Side-chain replacements in an antibody Fv against an EfeO-type cupredoxin-like domain

The starting design is an antibody Fv that sits on a patch of loops and neighbouring strand residues of an EfeO-type cupredoxin-like domain-containing protein from Actinomycetes. All structures and binding outcomes here come from a predictive model, and none has been measured in the laboratory.

Target sequence: MTISDFAFSVPESVPAGAEISVTNNDSIGHTVTADSGDAFDVNVAPGATVTFAAPEKPGTYAFHCKPHPNMTSSLVVK

Starting design: VH: EVKLLESGGGLVKPGGSLKLSCTASGIILSEKLISWVRQIPEKRLEWVASINKHGTTFYPDSVAGRFTISRDNVRNILYLQMSSLRSEDTALYYCARLLDPSYWGQGTLVTVSS VL: DIVMTQAAFSNPVTLGTSASISCRSTKSLLASNGKRILYWYLQKPGQSPQLLIYQGDGLSSGVPNRFSSSGSGTDFTLRISRVEAEDVGVYYCAQIKKLPITFGGGTKLEIK

Structure prediction before any mutation:
């Protein structure tokens, strides 16, 4: 997963429980925050790469950036 | 070489509408965060709108609900639809990429006056 | 909103000497990676703005290394060593750490 120009670029799908790498190529901080529940919420500083675990249950997980709520995408877990 | 060229500025009465255009060459607008920035000559720069590669838009509160940024990906043209114009919207409007590498057009002047 | 503040004019400088331009922010621009999310733009007379410095210390392409930026989380200085006539213009600081993107009021560089 990458973040550039206030946009998420997400793999087509990921395995359940897989480690997901997130690289923020912007000069502004972003988050990867699940829209519902607490499935994931990670901060990605400018230029940083962080990792988080995909949810264990298969499904489609909508997410957004907290300070930029119009920045949205979906994580497909198989 | 990247070139950005704004057009569509002019004189408009308060409460009126105007649509600005920005033609681009040497850069694919649908791949970048592209912005409109306005300036009273030799005075403050003010960010007005941005659009990302997915078509998500961003605005400051000063123009939210009145201005709409959009893009024609086929023609590689950026737009700013302005409505409910006020005298404080009078400025030179730039089409720009603010991040590195940065590119700015020459601007198009919008005058809002009775 | 993060407010960026600059003096309208620099102290006049002689060609070939150093100039300093100050900028202040109402909130820290320091990110967790140690970078300052501060940008410097130059607007030469009759021209559009051009980027000089990105992320607090990165030189934009084609910008000579006599330009540098330093600062804390809220106080920033653009330094120009060996000022040239082509450096005349208005210098703007900007923050892109948090939306809305905000610019300082600009500082005009004056030559004696």
């Amino acid at each position: 997963m990458t973040i550039s120009d206030f946009a998420f670029s997400v793999p087509e799908s990921v395995p359940a429980g897989a480690e997901i790498s997130v690289t923020n190529n912007d000069s502004i901080g972003h988050t990867v925050t699940a829209d519902s529940g607490d499935a994931f919420d990670v901060n990605v500083a400018p230029g940083a790469t962080v990792t988080f675990a995909a949810p264990e249950k298969p499904g489609t997980y909508a997410f957004h950036c907290k300070p930029h709520p119009n920045m949205t995408s979906s994580l497909v877990v198989k | 070489e990247v070139k950005l060229l704004e057009s569509g500025g002019g004189l408009v009465k308060p409460g009126g509408s105007l649509k600005l255009s920005c033609t681009a060459s040497g850069i694919i607008l649908s791949e970048k965060l592209i912005s409109w920035v306005r300036q009273i000559p030799e005075k403050r720069l003010e960010w007005v709108a941005s659009i990302n590669k997915h078509g998500t838009t961003f605005y400051p509160d000063s123009v939210a609900g009145r201005f709409t940024i959009s893009r024609d990906n086929v023609r590689n043209i950026l737009y700013l639809q302005m409505s409910s114009l006020r005298s404080e919207d009078t400025a030179l409007y730039y089409c720009a990429r603010l991040l590195d590498p940065s590119y700015w057009g020459q601007g198009t002047l919008v005058t809002v006056s009775s | 909103d993060i407010v960026m503040t600059q003096a309208a004019f620099s102290n006049p400088v002689t060609l070939g000497t150093s100039a300093s331009i100050s900028c202040r922010s109402t909130k820290s621009l320091l990110a967790s990676n140690g970078k300052r999310i501060l940008y410097w733009y130059l607007q030469k007379p009759g021209q559009s703005p051009q980027l000089l410095i990105y992320q607090g210390d990165g030189l934009s392409s084609g910008v000579p290394n006599r330009f540098s930026s330093s600062g804390s989380g809220t106080d920033f200085t653009l330094r120009i060593s060996r000022v040239e006539a082509e450096d005349v213009g208005v210098y703007y600081c900007a923050q892109i750490k948090k939306l809305p993107i905000t610019f300082g009021g600009g500082t005009k560089l004056e030559i004696k």

Residues are numbered sequentially along each chain, not by an antibody scheme, and binder residues are marked VH or VL. VH covers the target's D5 to S9 and reaches N70 and M71, with a salt bridge from VH R97 to target D5. VL lies against the target's S27, P46, F6 and H68. Each trial makes one replacement in the best design so far and is judged against that design.

The first trial is VL A31→E in CDR-L1, where the alanine rests against target P46. Predicted affinity is much higher, and the replacement is carried forward. The glutamate keeps the P46 contact, while VL L99 leaves target F6 and forms a main-chain hydrogen bond with target P67. The longer side chain may favour a slightly different seating of VL.

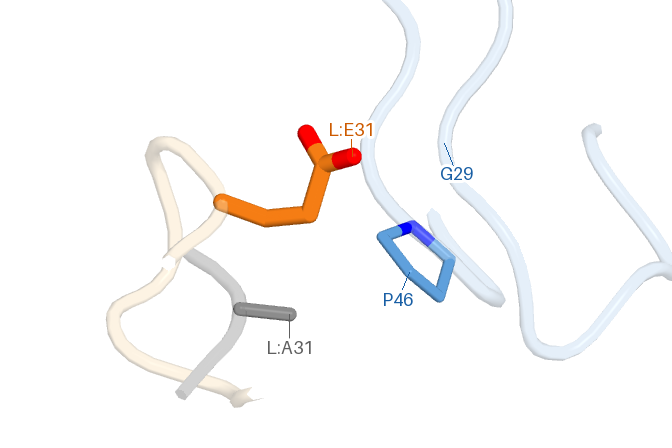
VL A31→E beside target G29 and P46, with the old side chain in gray, the new one in orange and target residues in blue. Only one of the repeated predictions is pictured each time, with dashes for its possible hydrogen bonds; some don't hold up in repeat predictions, and the text doesn't count them.

In CDR-L3, VL K98→L replaces a lysine that lies against target P67. The variant is a poorer predicted binder. Leucine still touches P67, but VL L99 loses its bond to P67 and its contact with target P69, and VH F58 parts from target M71. The branched side chain probably disturbs the fit of the loop.

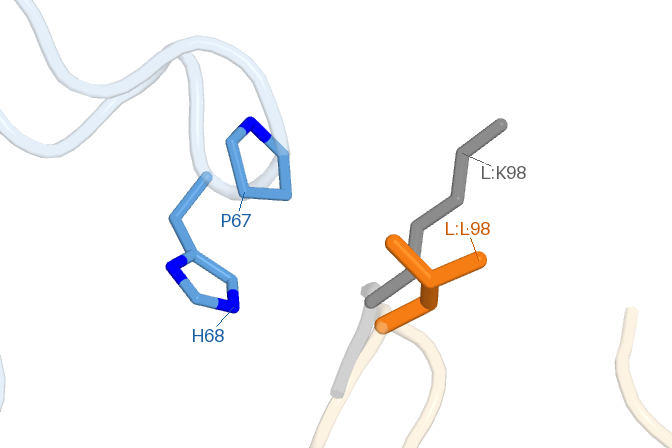
VL K98→L with target P67 and H68.

VL N33→D puts a charge on a CDR-L1 residue that touches target A45. Predicted affinity is about the same, and the replacement is not kept. Aspartate preserves that contact, while VL Q55 gains target P46 and VL L99 loses target P69. Similar shape seems to matter more here than charge.

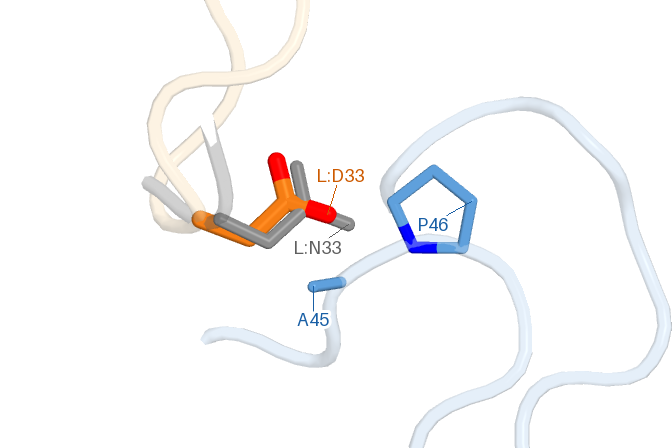
VL N33→D near target A45 and P46.

VH F58→Q exchanges a CDR-H2 ring, which lies on target N70 and M71, for an amide. The predicted effect is strongly negative. The model cannot place the Fv with confidence, so no new contacts can be described. A flexible polar side chain is presumably a poor substitute for the broad face of the ring.

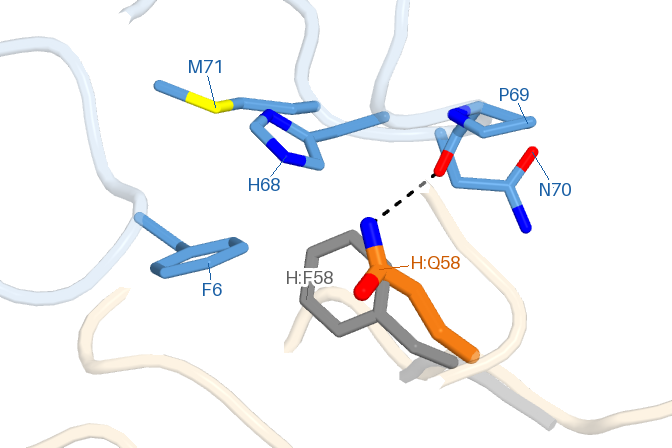
VH F58→Q among target F6, H68, P69, N70 and M71.

VL L99→I alters the CDR-L3 leucine that touches target H68 and P69 and bonds to P67 through its main chain. This design is predicted to bind worse. Isoleucine contacts target F6 instead, and VL K98 loses P67 as well. Branching closer to the backbone may push the loop out of position.

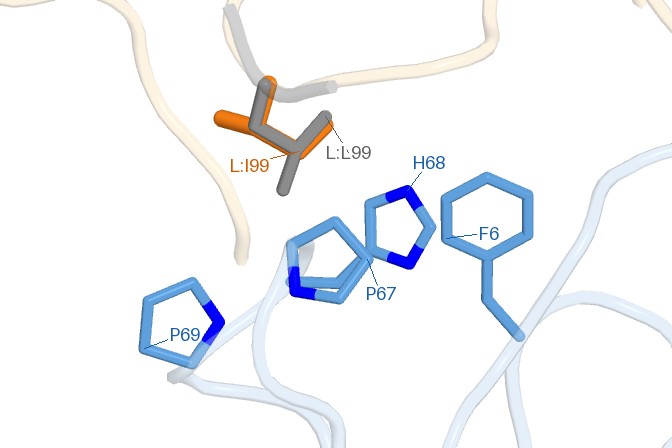
VL L99→I with target F6, P67, H68 and P69.

In the same loop, VL K97→M replaces a lysine whose backbone forms a hydrogen bond with target H68. Predicted affinity falls sharply. That bond survives, but VL K98 and VL L99 lose their links to target P67, and VH F58 loses target M71. The lysine side chain may support the interface indirectly.

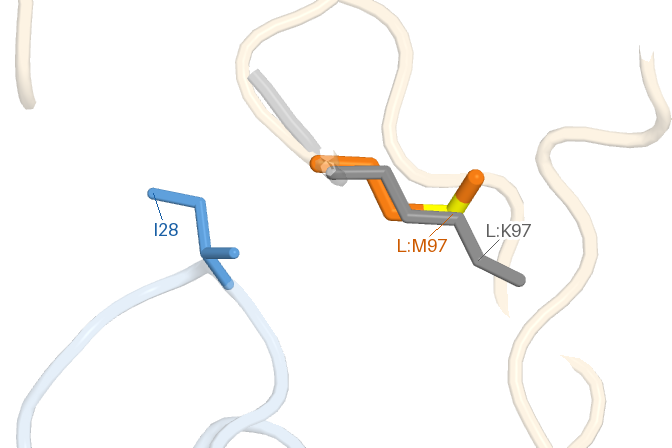
VL K97→M near target I28.

VL Y54→F removes the hydroxyl from a framework tyrosine that only grazes target S27. The predicted effect is neutral, and tyrosine stays. Phenylalanine makes the same marginal contact, which suggests that the hydroxyl contributes little.

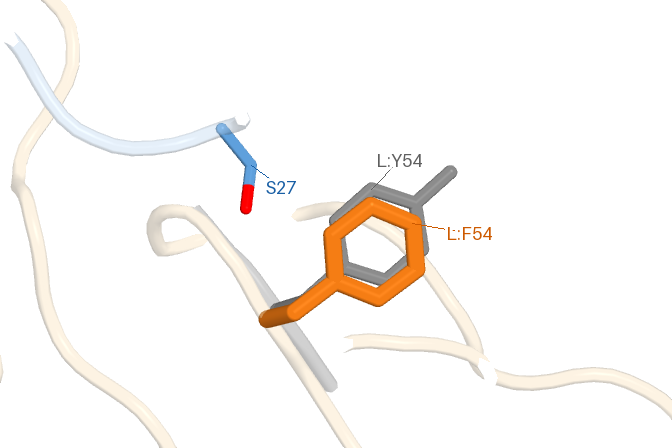
VL Y54→F beside target S27.

VL Y54→V puts a small branched side chain in place of that same tyrosine at the edge of target S27. The result is a better predicted binder and becomes the best design so far. Valine also makes only slight contact with S27, so the contacts do not explain the gain. Removing the ring may give nearby residues room to settle.

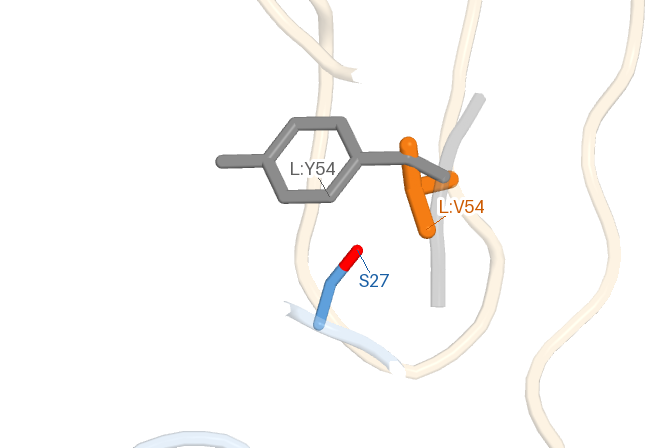
VL Y54→V beside target S27.

VL K97→Y tests an aromatic residue at the position whose backbone bonds to target H68. The variant is inferior by the computed score. The bond remains, and no change in contacts accounts for the decline. Since methionine also fares worse, the positive charge or flexibility of lysine may be what counts.

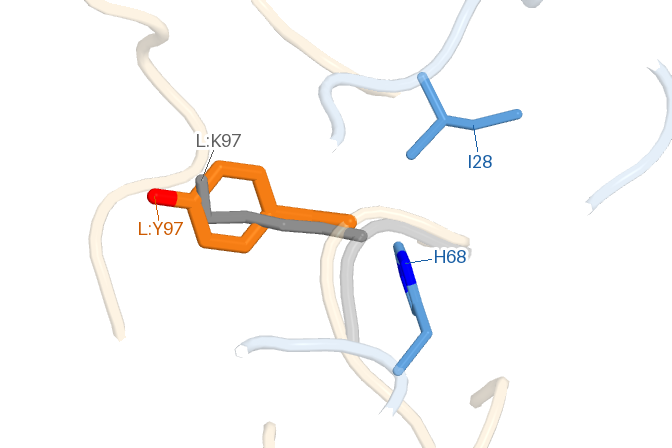
VL K97→Y with target I28 and H68.

VL E31→T shortens the glutamate, which in the best design so far touches target P46 and hydrogen-bonds to the backbone of target G29. The design is predicted to bind far worse. Threonine keeps P46 but lacks the G29 bond, and VH N52 loses contact with target A7. Like the original alanine, threonine is probably too short to reach G29.

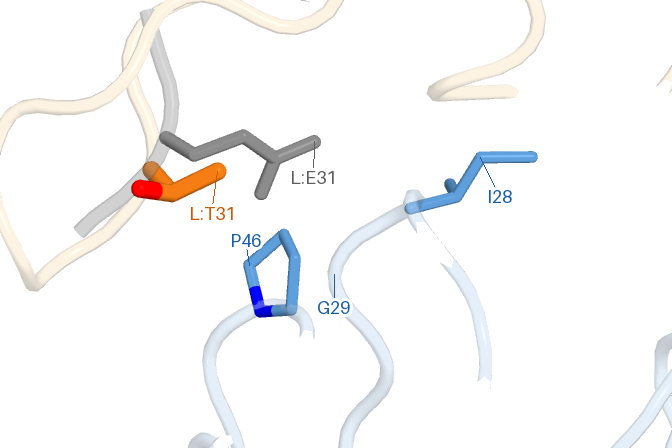
VL E31→T with target I28, G29 and P46.

VL I37→R replaces a CDR-L1 isoleucine that rests on target I28. The predicted effect is negative. Arginine does make more contacts, touching the target's S27, I28 and P46 and bonding to the S27 backbone. The cost of confining a long, charged side chain may outweigh them.

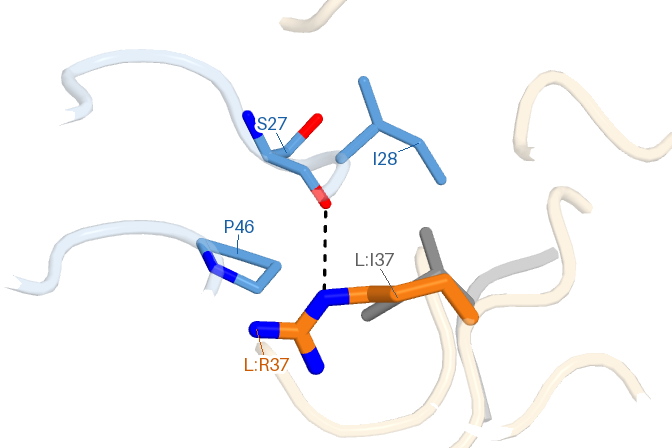
VL I37→R against target S27, I28 and P46.

VL S32→R enlarges a CDR-L1 serine that is hydrogen-bonded to target N43. Predicted affinity hardly changes, so serine is retained. Arginine lies against N43 without the bond, and VH F58 gains a contact with target F6. These small changes may offset one another.

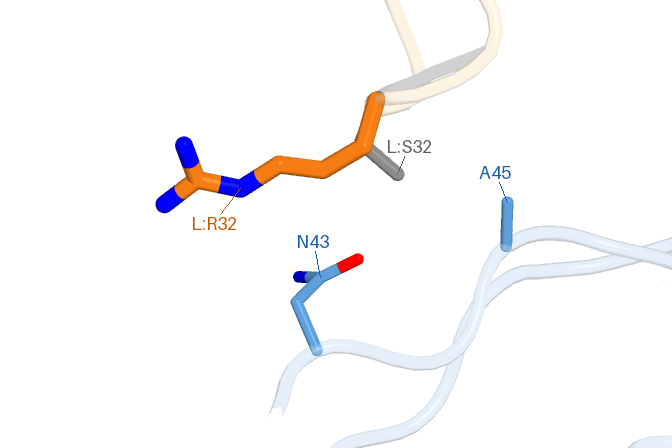
VL S32→R near target N43 and A45.

VH F58→L substitutes an aliphatic side chain for the ring over target N70 and M71. The variant is a much poorer predicted binder. As with glutamine, no reliable docked arrangement emerges. Hydrophobicity alone therefore seems insufficient, and the size and flatness of phenylalanine are likely to matter.

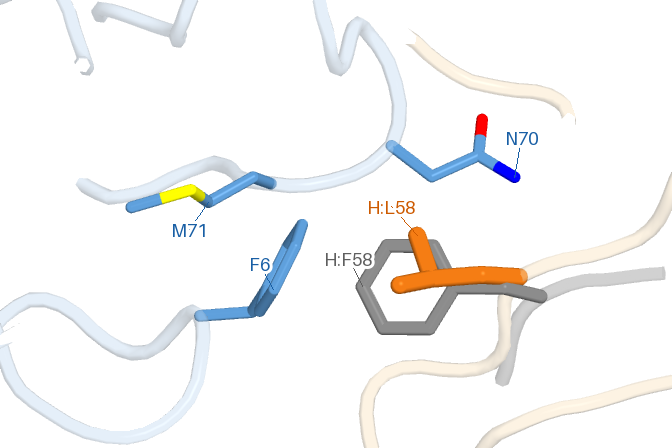
VH F58→L with target F6, N70 and M71.

VH T56→Q lengthens a CDR-H2 residue that touches target N70. The predicted effect is strongly positive, and this becomes the best design so far. Glutamine hydrogen-bonds to both the backbone and the side chain of target T72, while VL D57 takes over from VL Y39 in bonding to target S27. The likely benefit is an amide, able both to donate and to accept hydrogen bonds, on a chain long enough to reach the T72 strand.

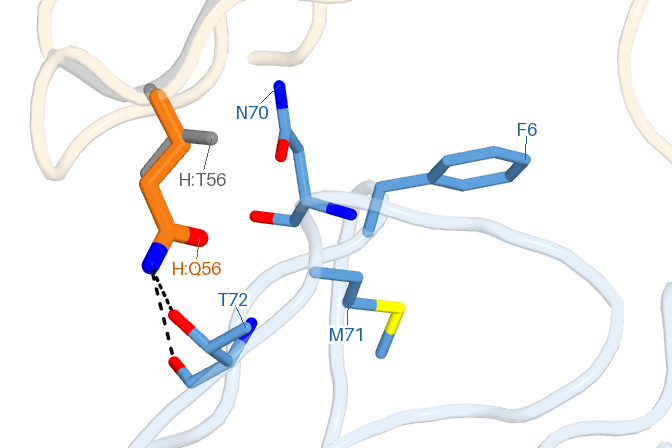
VH T56→Q with target F6, N70, M71 and T72.

VL I37→F introduces a ring where the isoleucine now lies against target P46. Predicted affinity is much lower. Phenylalanine touches target S27 and P46, but VL E31 loses its bond to target G29 and VL N33 leaves target A45. In VH, N52 gains target F6, and Q56 gains target N70 as F58 loses it. Together with the arginine result, this suggests that a larger residue crowds the site.

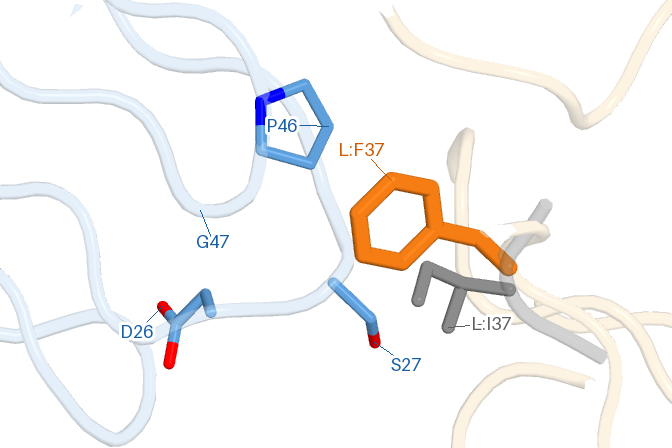
VL I37→F near target D26, S27, P46 and G47, with the old binder laid onto the new pose.

In CDR-H3, VH L99→K places a positive charge where leucine touches target D5. The design is far inferior by the computed score. Despite the nearby acid, lysine finds no stable partner on the target. VL L99 gains target F6, but VL N33, VL D57 and VL I96 lose their links to the target's A45, S27 and H68, respectively. Target D5 pairs with VH R97 from the outset, so a second cation may offer little in return for the lost packing.

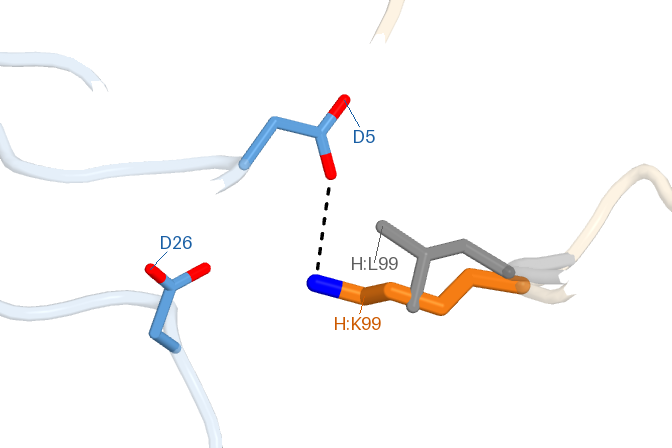
VH L99→K near target D5 and D26, with the old binder laid onto the new pose.

VL S32→H replaces a serine that at this stage only brushes target N43 and A45. The variant is predicted to bind about equally well and is not adopted. Histidine both touches N43 and hydrogen-bonds to it. The position is probably exposed enough that such a bond gains little over one to water.

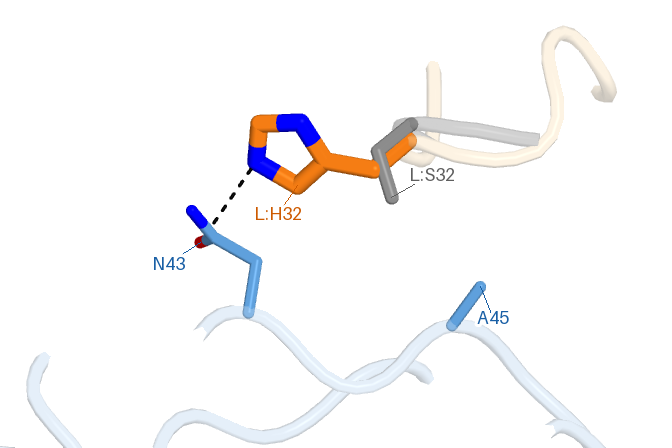
VL S32→H near target N43 and A45.

VH N52→R changes the CDR-H2 asparagine that bonds to the backbone of target F6 and touches target A7. The predicted effect is severely negative. The complex has no dependable modelled arrangement from which to read contacts. Arginine is probably too long for a site where a short amide meets the target's main chain.

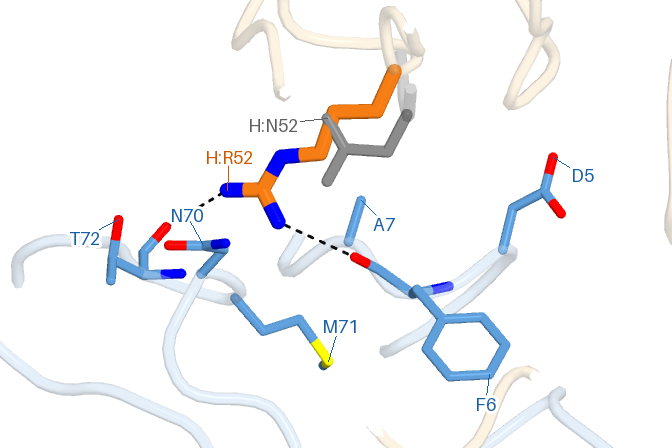
VH N52→R among target D5, F6, A7, N70, M71 and T72.

The best design overall carries VL A31→E, VL Y54→V and VH T56→Q. It is predicted to bind far better than the starting design, and its interface is modelled with confidence.

Final design: VH: EVKLLESGGGLVKPGGSLKLSCTASGIILSEKLISWVRQIPEKRLEWVASINKHGQTFYPDSVAGRFTISRDNVRNILYLQMSSLRSEDTALYYCARLLDPSYWGQGTLVTVSS VL: DIVMTQAAFSNPVTLGTSASISCRSTKSLLESNGKRILYWYLQKPGQSPQLLIVQGDGLSSGVPNRFSSSGSGTDFTLRISRVEAEDVGVYYCAQIKKLPITFGGGTKLEIK

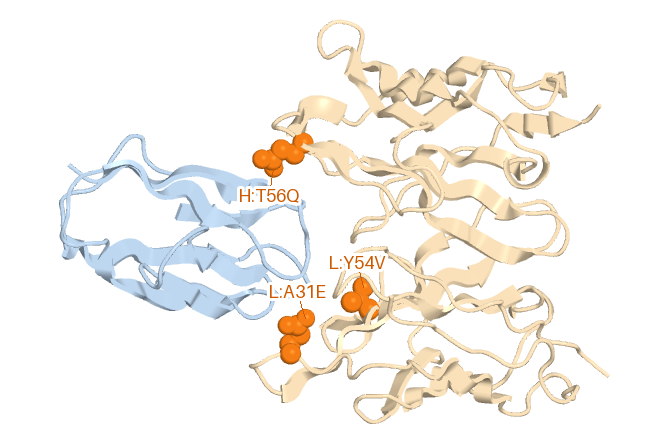
The whole final complex, with the target in pale blue, the binder in pale orange and the side chains that differ from the start as orange spheres.

Against this target, the predictions favour a binder that follows the D5 to S9 segment closely and also holds the P67 to T72 stretch. In VH, that means a short amide at position 52 for the target's F6 backbone, glutamine at 56 for T72, phenylalanine at 58 over N70 and M71, and leucine at 99 beside D5. The salt bridge from VH R97 to target D5 is present in both the starting and final designs, although no trial tests it. In VL, the predictions favour glutamate at 31 to reach target G29, a compact hydrophobic residue at 37 by target P46, and valine over an aromatic ring at 54. They also favour keeping VL K97, K98 and L99, which hold the target's P67 to P69 loop partly through main-chain bonds.

VL positions 32 and 33 tolerate the polar replacements tried, without predicted gain. The changes to avoid are removing the ring at VH 58, adding bulk at VL 37, placing long cations at VH 52 or VH 99, and replacing the CDR-L3 lysines with hydrophobic residues. Extra contacts alone do not ensure higher predicted affinity, and a replacement appears to help only when the rest of the interface can accommodate it.